The target is a DUF2442 domain-containing protein from Rhizobium tropici.

Target sequence: MDMPRIERVTPTSNMTLAITWKGGAETSANLIGWIATGGELLAPLKSPDVWKTAAVADYGATVEWAGEDLAIDAYHLFQIAEEQRDFNAEDLRKWQEDIGLSNNEAADFLGVTLRTWKNYRAGAPVSHAVKMLLRASLRDPLLMHAHYRPRQNGRPKAA

Starting binder sequence: DEDEDEKVREKLRERKIKLKKELAELVAELEDAQARLAEASGGDAEEIEEEIEELEAQIFPRIRELSKVKMALYLQ

This is the structural model for those sequences.
């Protein structure tokens, strides 16, 4: 999907949008971080009276609120929603397979024990920090370039 | 530097305004066509459906560009 479009948006509590996308998918996005990092420009969105005015605009490409320049692009909103979506065991296995990491290498990269990594693969709740790291590594190859360490048969002697 | 950055930002704002105006005009035409389609049948409906496809072909590239312009302004 090159360009997500919004069918419907419903403002809910805690600066959260319930979103129905064209095609029928439903997600939510909490925008507290976006609003906070937007500083004074986005501060009016903290008012419930302004927040409740959320509406789809630009043929599904934008969510706008009443006020001056209070808007978020649909692609940006989609990315926030995807970042916040629960990360399940299948997502972990696909990440590992796509990069080509062994279980030990995945644990090393994530800074967790092998046991913790295997628990995640089996469906244990994934820590917040690990979810962020996994998703960041998919977007920015620098993370693998800087931090991936291949495992070898037999451990070499210390330099 | 500050002058060059402000010139880039000003150009992006102007492009954003122009894109929104063009989209509003195209969307108004699309909404009119959709209303006519709701009342049409047979060959008339097929002609209106082709009109809608042509309007969307003009709308989608502008949506894509507007998204890029908004992100460029946000990341500035």
């Amino acid at each position: 999907m090159d360009m997500p479009r919004i069918e419907r948006v419903t403002p809910t509590s805690n600066m959260t949008l319930a979103i129905t996308w064209k095609g029928g998918a439903e997600t939510s996005a909490n925008l507290i971080g976006w609003i906070a990092t937007g500083g004074e420009l986005l501060a009016p969105l903290k008012s419930p009276d302004v927040w409740k005015t959320a509406a789809v605009a630009d043929y599904g490409a934008t969510v706008e609120w009443a006020g001056e320049d209070l808007a978020i692009d649909a692609y940006h909103l989609f990315q926030i929603a995807e970042e916040q979506r629960d990360f399940n065991a299948e997502d972990l296995r696909k990440w590992q397979e796509d990069i080509g990491l062994s279980n030990n290498e995945a644990a090393d990269f994530l800074g967790v024990t092998l046991r913790t990594w295997k628990n995640y693969r089996a469906g244990a709740p994934v820590s917040h920090a690990v979810k962020m790291l996994l998703r960041a590594s998919l977007r920015d190859p620098l993370l693998m370039h800087a931090h991936y360490r291949p495992r070898q048969n037999g451990r070499p002697k210390a330099a | 530097d500050e002058d060059e950055d402000e010139k880039v930002r000003e150009k992006l704002r102007e492009r954003k305004i122009k894109l929104k105006k063009e989209l509003a005009e195209l969307v108004a035409e699309l909404e009119d066509a959709q209303a006519r389609l709701a009342e049409a049948s047979g060959g008339d409906a097929e002609e209106i459906e082709e009109e809608i496809e042509e309007l969307e072909a003009q709308i989608f590239p502008r949506i894509r560009e507007l998204s890029k312009v908004k992100m460029a302004l946000y990341l500035q």

Every structure and binding effect here is predicted by computer, not measured.

## Trial 1

Applied to the starting design, V27L, F60W, I63N and K70R are predicted to be about binding-neutral. The binder shifts: its W60 lies against target M3, P4 and Y75, whereas F60 met R5 and Y59. Binder positions 20 and 70 lose their salt bridges, which the new packing may offset. The starting design remains our running best.

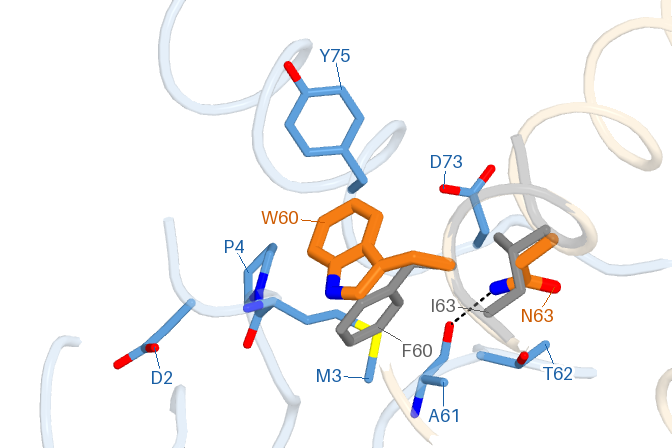
F60W and I63N near target M3, A61 and Y75, with the old binder overlaid on the new pose; old side chains are gray, new ones orange and target residues blue. The close-ups each come from a single predicted structure, whose polar contacts are dashed; the description keeps to bonds found in a majority of the models.

## Trial 2

Bottom line on Q34D and K70G: predicted binding is roughly unaffected. Binder Q34 only grazes target Y59, but glycine removes the lysine that pairs with target D58 and hydrogen-bonds to T62. The variant cannot be placed reliably, so the tie goes unexplained, and we keep neither mutation.

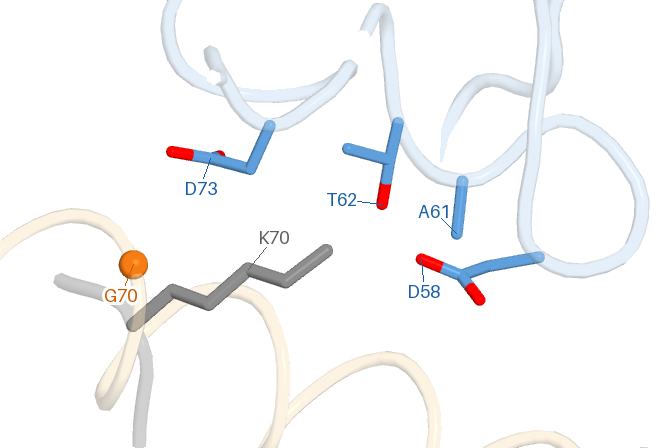
K70G beside target D58, T62 and D73.

## Trial 3

Now K16R, L30Y, I63V and L66Y: together they weaken predicted affinity. In the running best, binder L30 and I63 rest against target Y59, and L66 against target D58. The tyrosines may crowd this patch, though the new arrangement is uncertain.

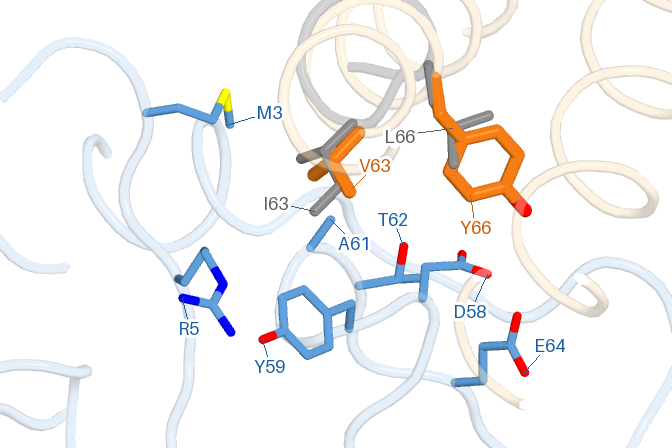
I63V and L66Y overlaid on the earlier pose, near target D58, Y59 and A61.

## Trial 4

Following S67Y and Y74F, the modelled complex is less stable. No dependable pose emerges, but binder S67 hydrogen-bonds to target D73, and a bulky ring probably cannot reproduce that geometry. Binder Y74, beside target W34 and H76, also loses its hydroxyl.

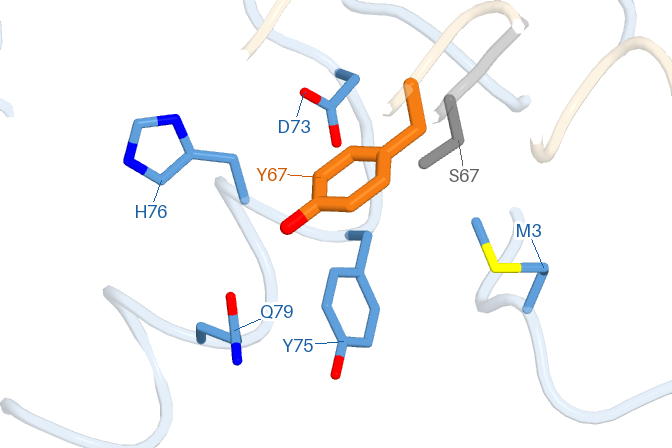
S67Y beside target D73, Y75 and H76.

## Trial 5

Once L30N and K70F are made, the predicted interaction is greatly strengthened. Binder position 30 still touches target Y59. Position 70 gives up its salt bridge to target D58 and lays a ring against T62, A71 and D73, suggesting that packing can replace charge here. Both mutations enter the running best.

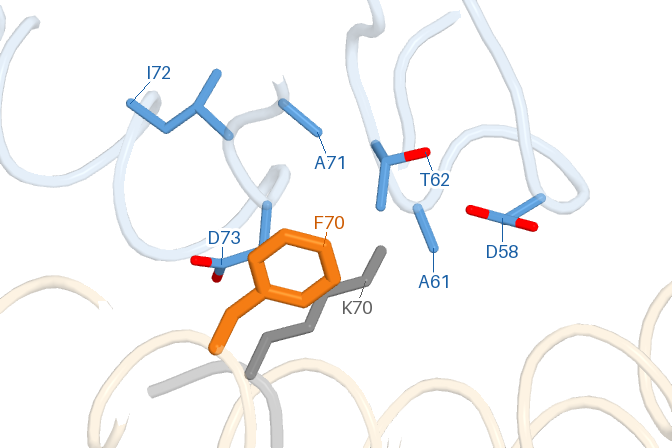
K70F among target D58, T62, A71 and D73.

## Trial 6

Applied to the running best, K20E and F70Y strongly disfavor predicted binding. Binder K20 pairs with target D58 and E64, so glutamate would likely be repelled. Tyrosine also adds a polar group where binder F70 meets target A71. Without a trustworthy pose, both explanations remain inferences.

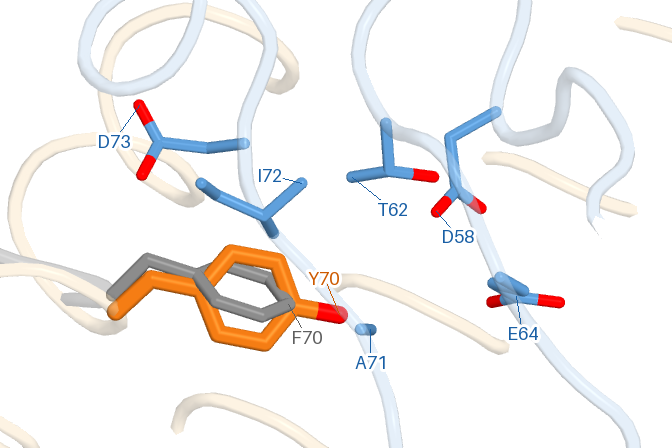
F70Y overlaid on the earlier pose, near target T62, A71 and D73.

## Trial 7

The bottom line on N30I and Y74K is improved predicted binding. Binder I30 keeps the contact with target Y59. Where Y74 leaned on target L41, lysine runs along W34, G38 and L42 and hydrogen-bonds to T37 and the W34 backbone. A flexible chain with a donor tip seems to suit this helix. We carry both forward.

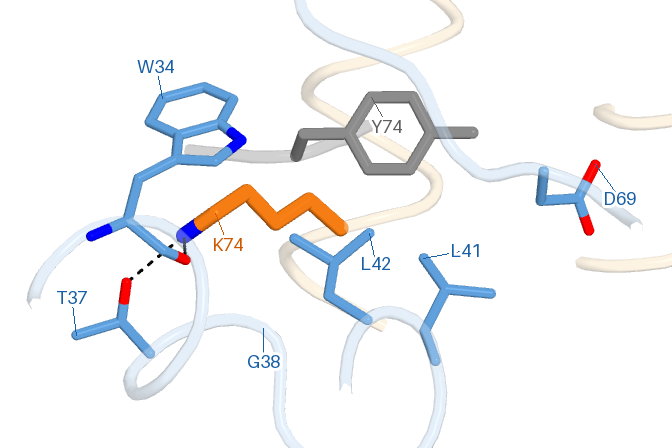
Y74K beside target W34, T37, G38, L41 and L42.

## Trial 8

Consider L23Y, L66M, F70H and K74F: they sharply weaken computed affinity, leaving the pose unresolved. Phenylalanine cannot supply binder K74's hydrogen bonds, and histidine makes position 70 more polar. The binder leucines against target D58 change too, so we cannot single out a cause.

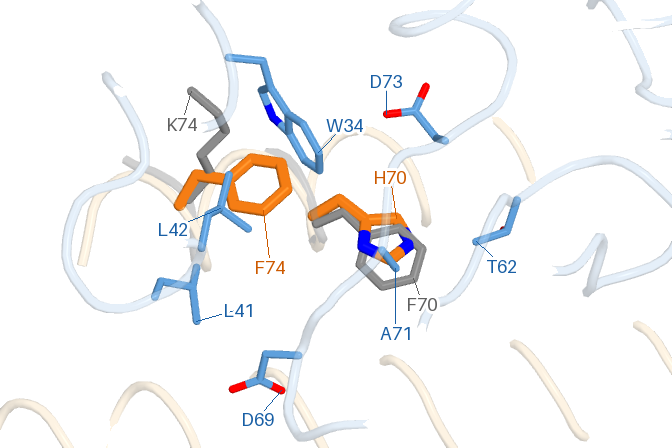
K74F and F70H near target W34, L41, T62 and A71.

## Trial 9

Following I63F and F70M, the complex is predicted to be far less stable. Binder I63 fits against target Y59 and A61, where a ring may be too large, and methionine may pack less neatly than F70 against target T62 and A71. There is no reliable structure to check.

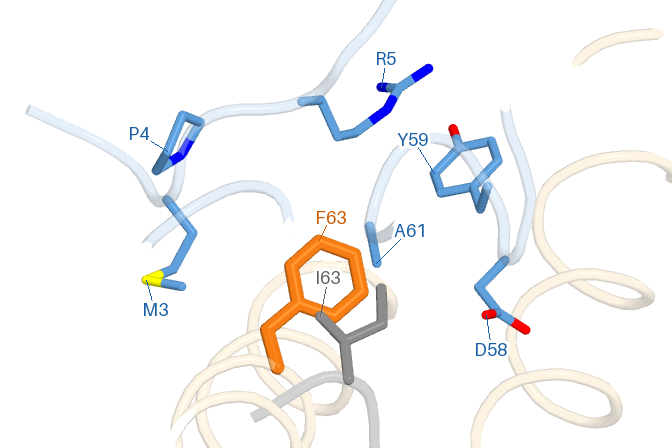
I63F near target R5, Y59 and A61.

## Trial 10

Once R13K and L75F are made, the modelled interaction is badly undermined. Binder K13 retains the salt bridge to target D69 but loses arginine's packing there. Binder position 75 has no consistent target contact either way. These contacts hardly explain so large a drop.

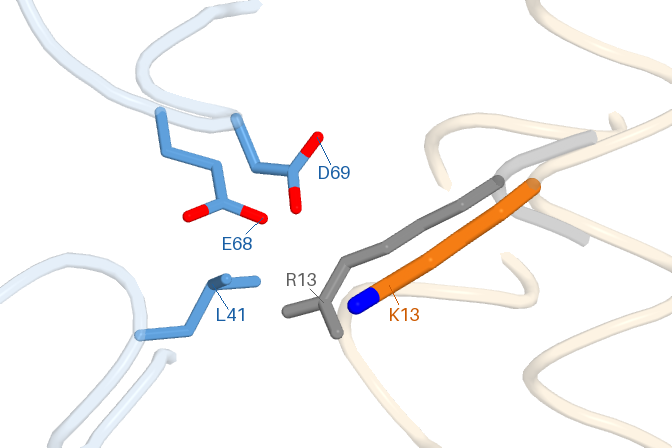
R13K beside target E68 and D69.

## Trial 11

Applied to the running best, V27A and K74Y are expected to disfavor binding. Binder A27 still touches target Y59. The restored tyrosine meets target L41 and the D69 backbone, abandoning the hydrogen bonds to W34 and T37. This supports lysine at 74, although no trial isolates it.

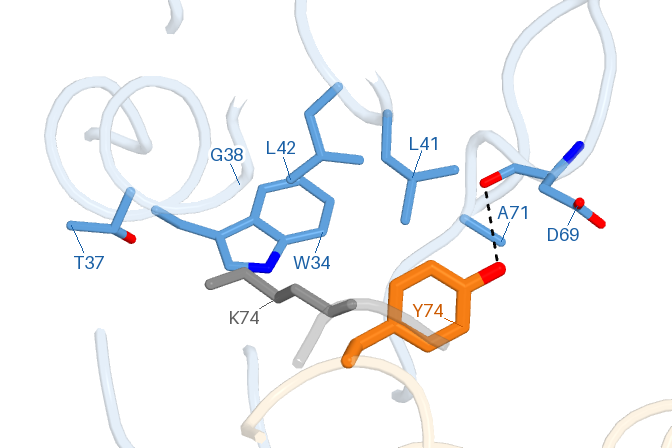
K74Y among target W34, T37, L41 and D69.

## Trial 12

Bottom line on R64M and L66F: much poorer predicted binding, with no clear docking arrangement. Binder R64 lies against target M3, and L66 against target D58. Losing a positive charge near an acidic surface might hurt, as might the rigid ring.

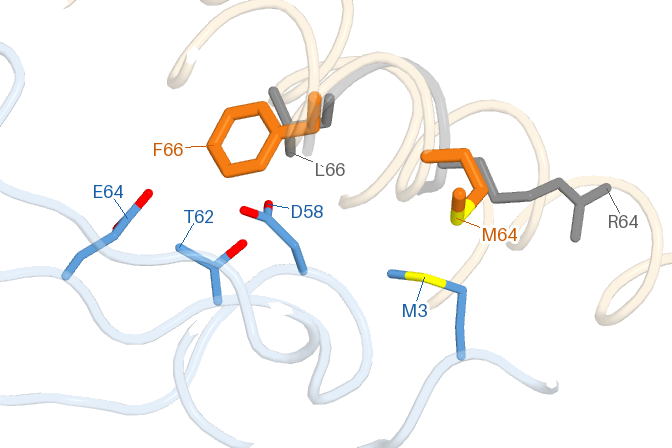
L66F and R64M overlaid on the earlier pose, near target M3, D58 and T62.

## Trial 13

Next, I59V and L73F: these weaken predicted affinity. Binder V59 stays on target Y59, and F73 settles against target D69, which leucine only brushed. However, binder K16 loses its salt bridge to D69 and F60 leaves target Y59, perhaps outweighing the added packing.

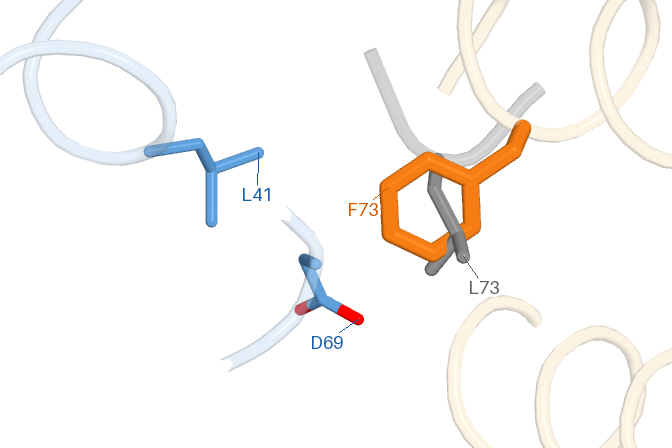
L73F beside target L41 and D69.

## Trial 14

Following R13I, E56M, I59M and L66A, the computed complex is much less stable, and its geometry is uncertain. The replacements cannot form binder R13's salt bridge to target D69 and probably forfeit E56's hydrogen bond to target Y59. Alanine also offers target D58 less surface.

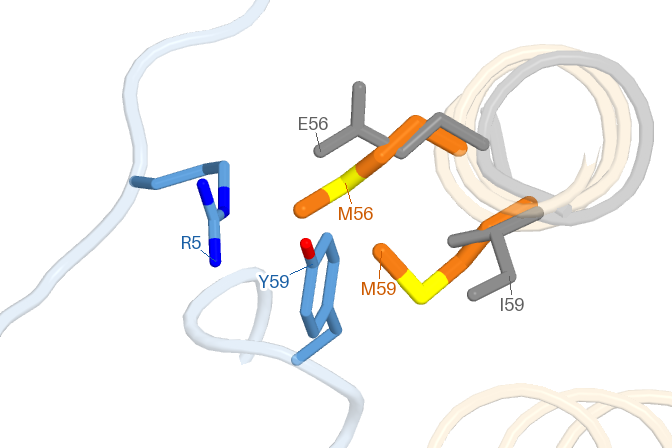
E56M and I59M overlaid on the earlier pose, beside target R5 and Y59.

## Trial 15

With R13H and E56D made, the predicted interaction is severely undermined. Binder H13 scarcely reaches target D69, and D56 scarcely reaches target Y59. The binder shifts, and its I30, F60 and I63 all leave that tyrosine. Side-chain length appears to matter, since aspartate keeps the charge yet loses the hydrogen bond.

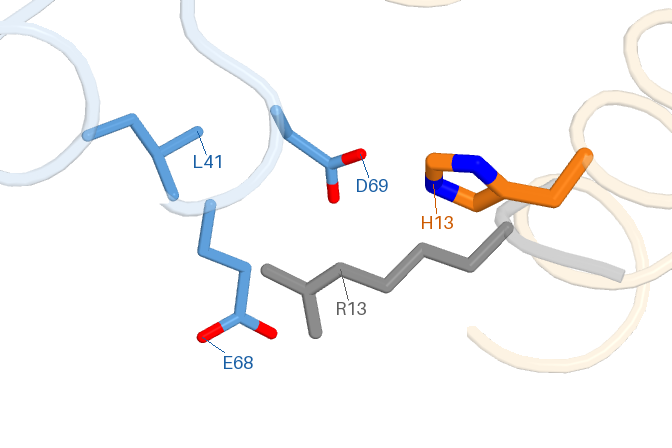
R13H near target E68 and D69.

## Trial 16

Applied to the running best, I30F, E56A, L66F and F70Y heavily disfavor modelled binding. Alanine removes the hydrogen bond to target Y59, while larger side chains arrive beside target Y59, D58 and A71. Crowding is plausible, but we have no firm pose.

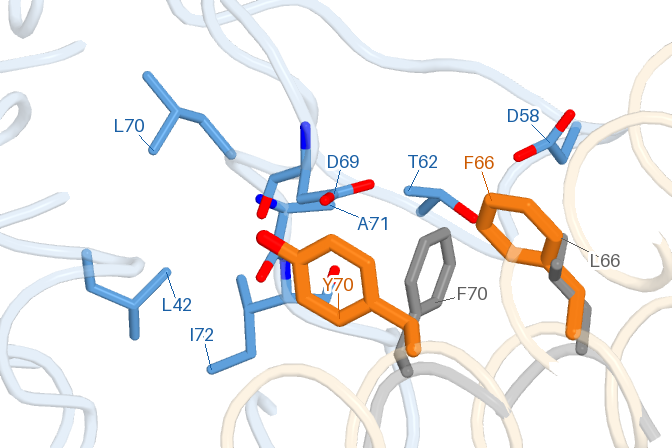
F70Y and L66F overlaid on the earlier pose, near target D58, T62 and A71.

## Trial 17

For R13W and L23F, the bottom line is far poorer predicted binding. Binder F23 extends from target D58 to Y59, while binder I63 loses its hold on that tyrosine. W13 touches target D69 without a salt bridge, suggesting that bulk cannot substitute for arginine.

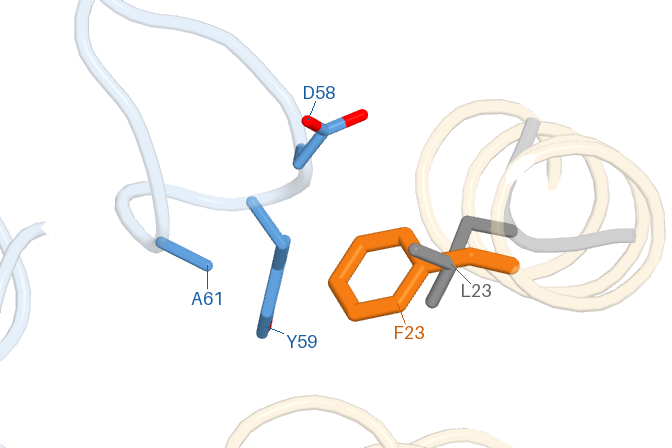
L23F beside target D58 and Y59.

## Trial 18

Take Q34L and S67D: they greatly weaken expected affinity. Binder Q34 hardly meets the target, whereas S67 hydrogen-bonds to target D73. Aspartate would put like charges together, a likely penalty, though the variant's placement is unsettled.

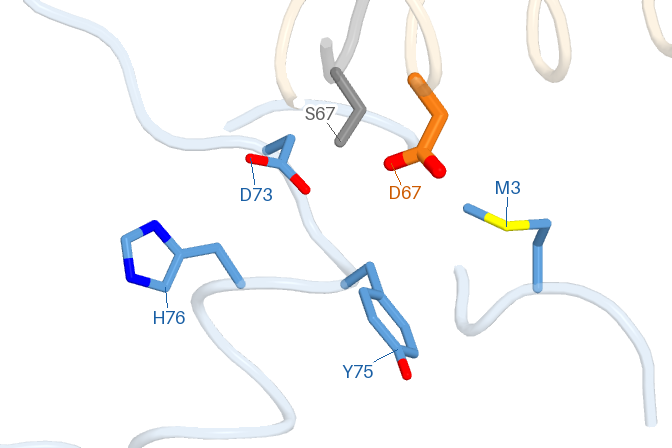
S67D beside target D73 and H76.

## Trial 19

Following I30V, F60Q, F70L and M71L, the predicted complex is more stable. Binder Q60 trades target Y59 for D2 and M3, hydrogen-bonding to the M3 backbone. Binder R64 gains a hydrogen bond to the target M1 backbone, and E56 a salt bridge to target R5.

Binder L70 sits against target A71 and D73, and L71 keeps methionine's contacts with target W34 and H76. Engaging the target's N-terminus may compensate for binder V30 and I63 easing away from Y59. All four mutations are kept.

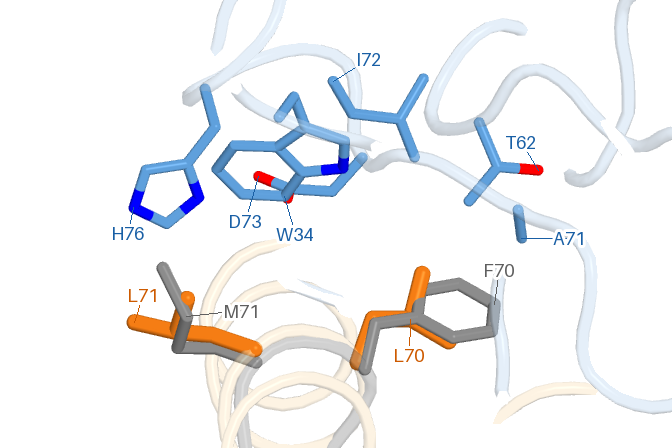
F70L and M71L near target W34, A71, D73 and H76.

## What this target wants

The overall best design comes from trial 19 and is predicted to bind far better than the start. Its net mutations are L30V, F60Q, K70L, M71L and Y74K.

Final sequence: DEDEDEKVREKLRERKIKLKKELAELVAEVEDAQARLAEASGGDAEEIEEEIEELEAQIQPRIRELSKVLLALKLQ

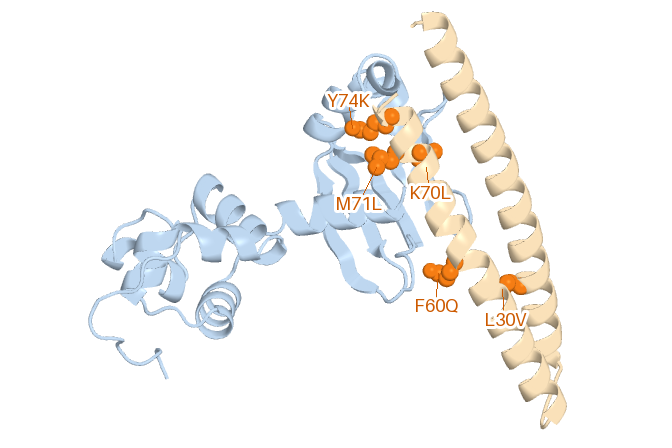
The final complex, with the target pale blue, the binder pale orange and side chains that differ from the start as orange spheres.

Because mutations always came in groups, individual preferences are inferences. On the binder's first helix, the predictions favor long, positive side chains: R13 and K16 facing target D69, and K20 facing target D58 and E64. Around target D58, Y59 and A61, they favor aliphatic packing from binder L23, V27, I59, I63 and L66.

On the second helix, they favor well-placed polar groups: binder E56 reaching target R5 and Y59, Q60 and R64 meeting the target's N-terminal backbone, small S67 bonding to target D73, and K74 bonding to target W34 and T37. Leucine or phenylalanine suits binder position 70, against target A71, while leucine or methionine at 71 covers target W34 and H76.

The predictions argue against acids at binder positions 20 and 67, aromatic rings at 23, 63, 66, 67 and 74, shortening E56, and replacing R13, even with lysine.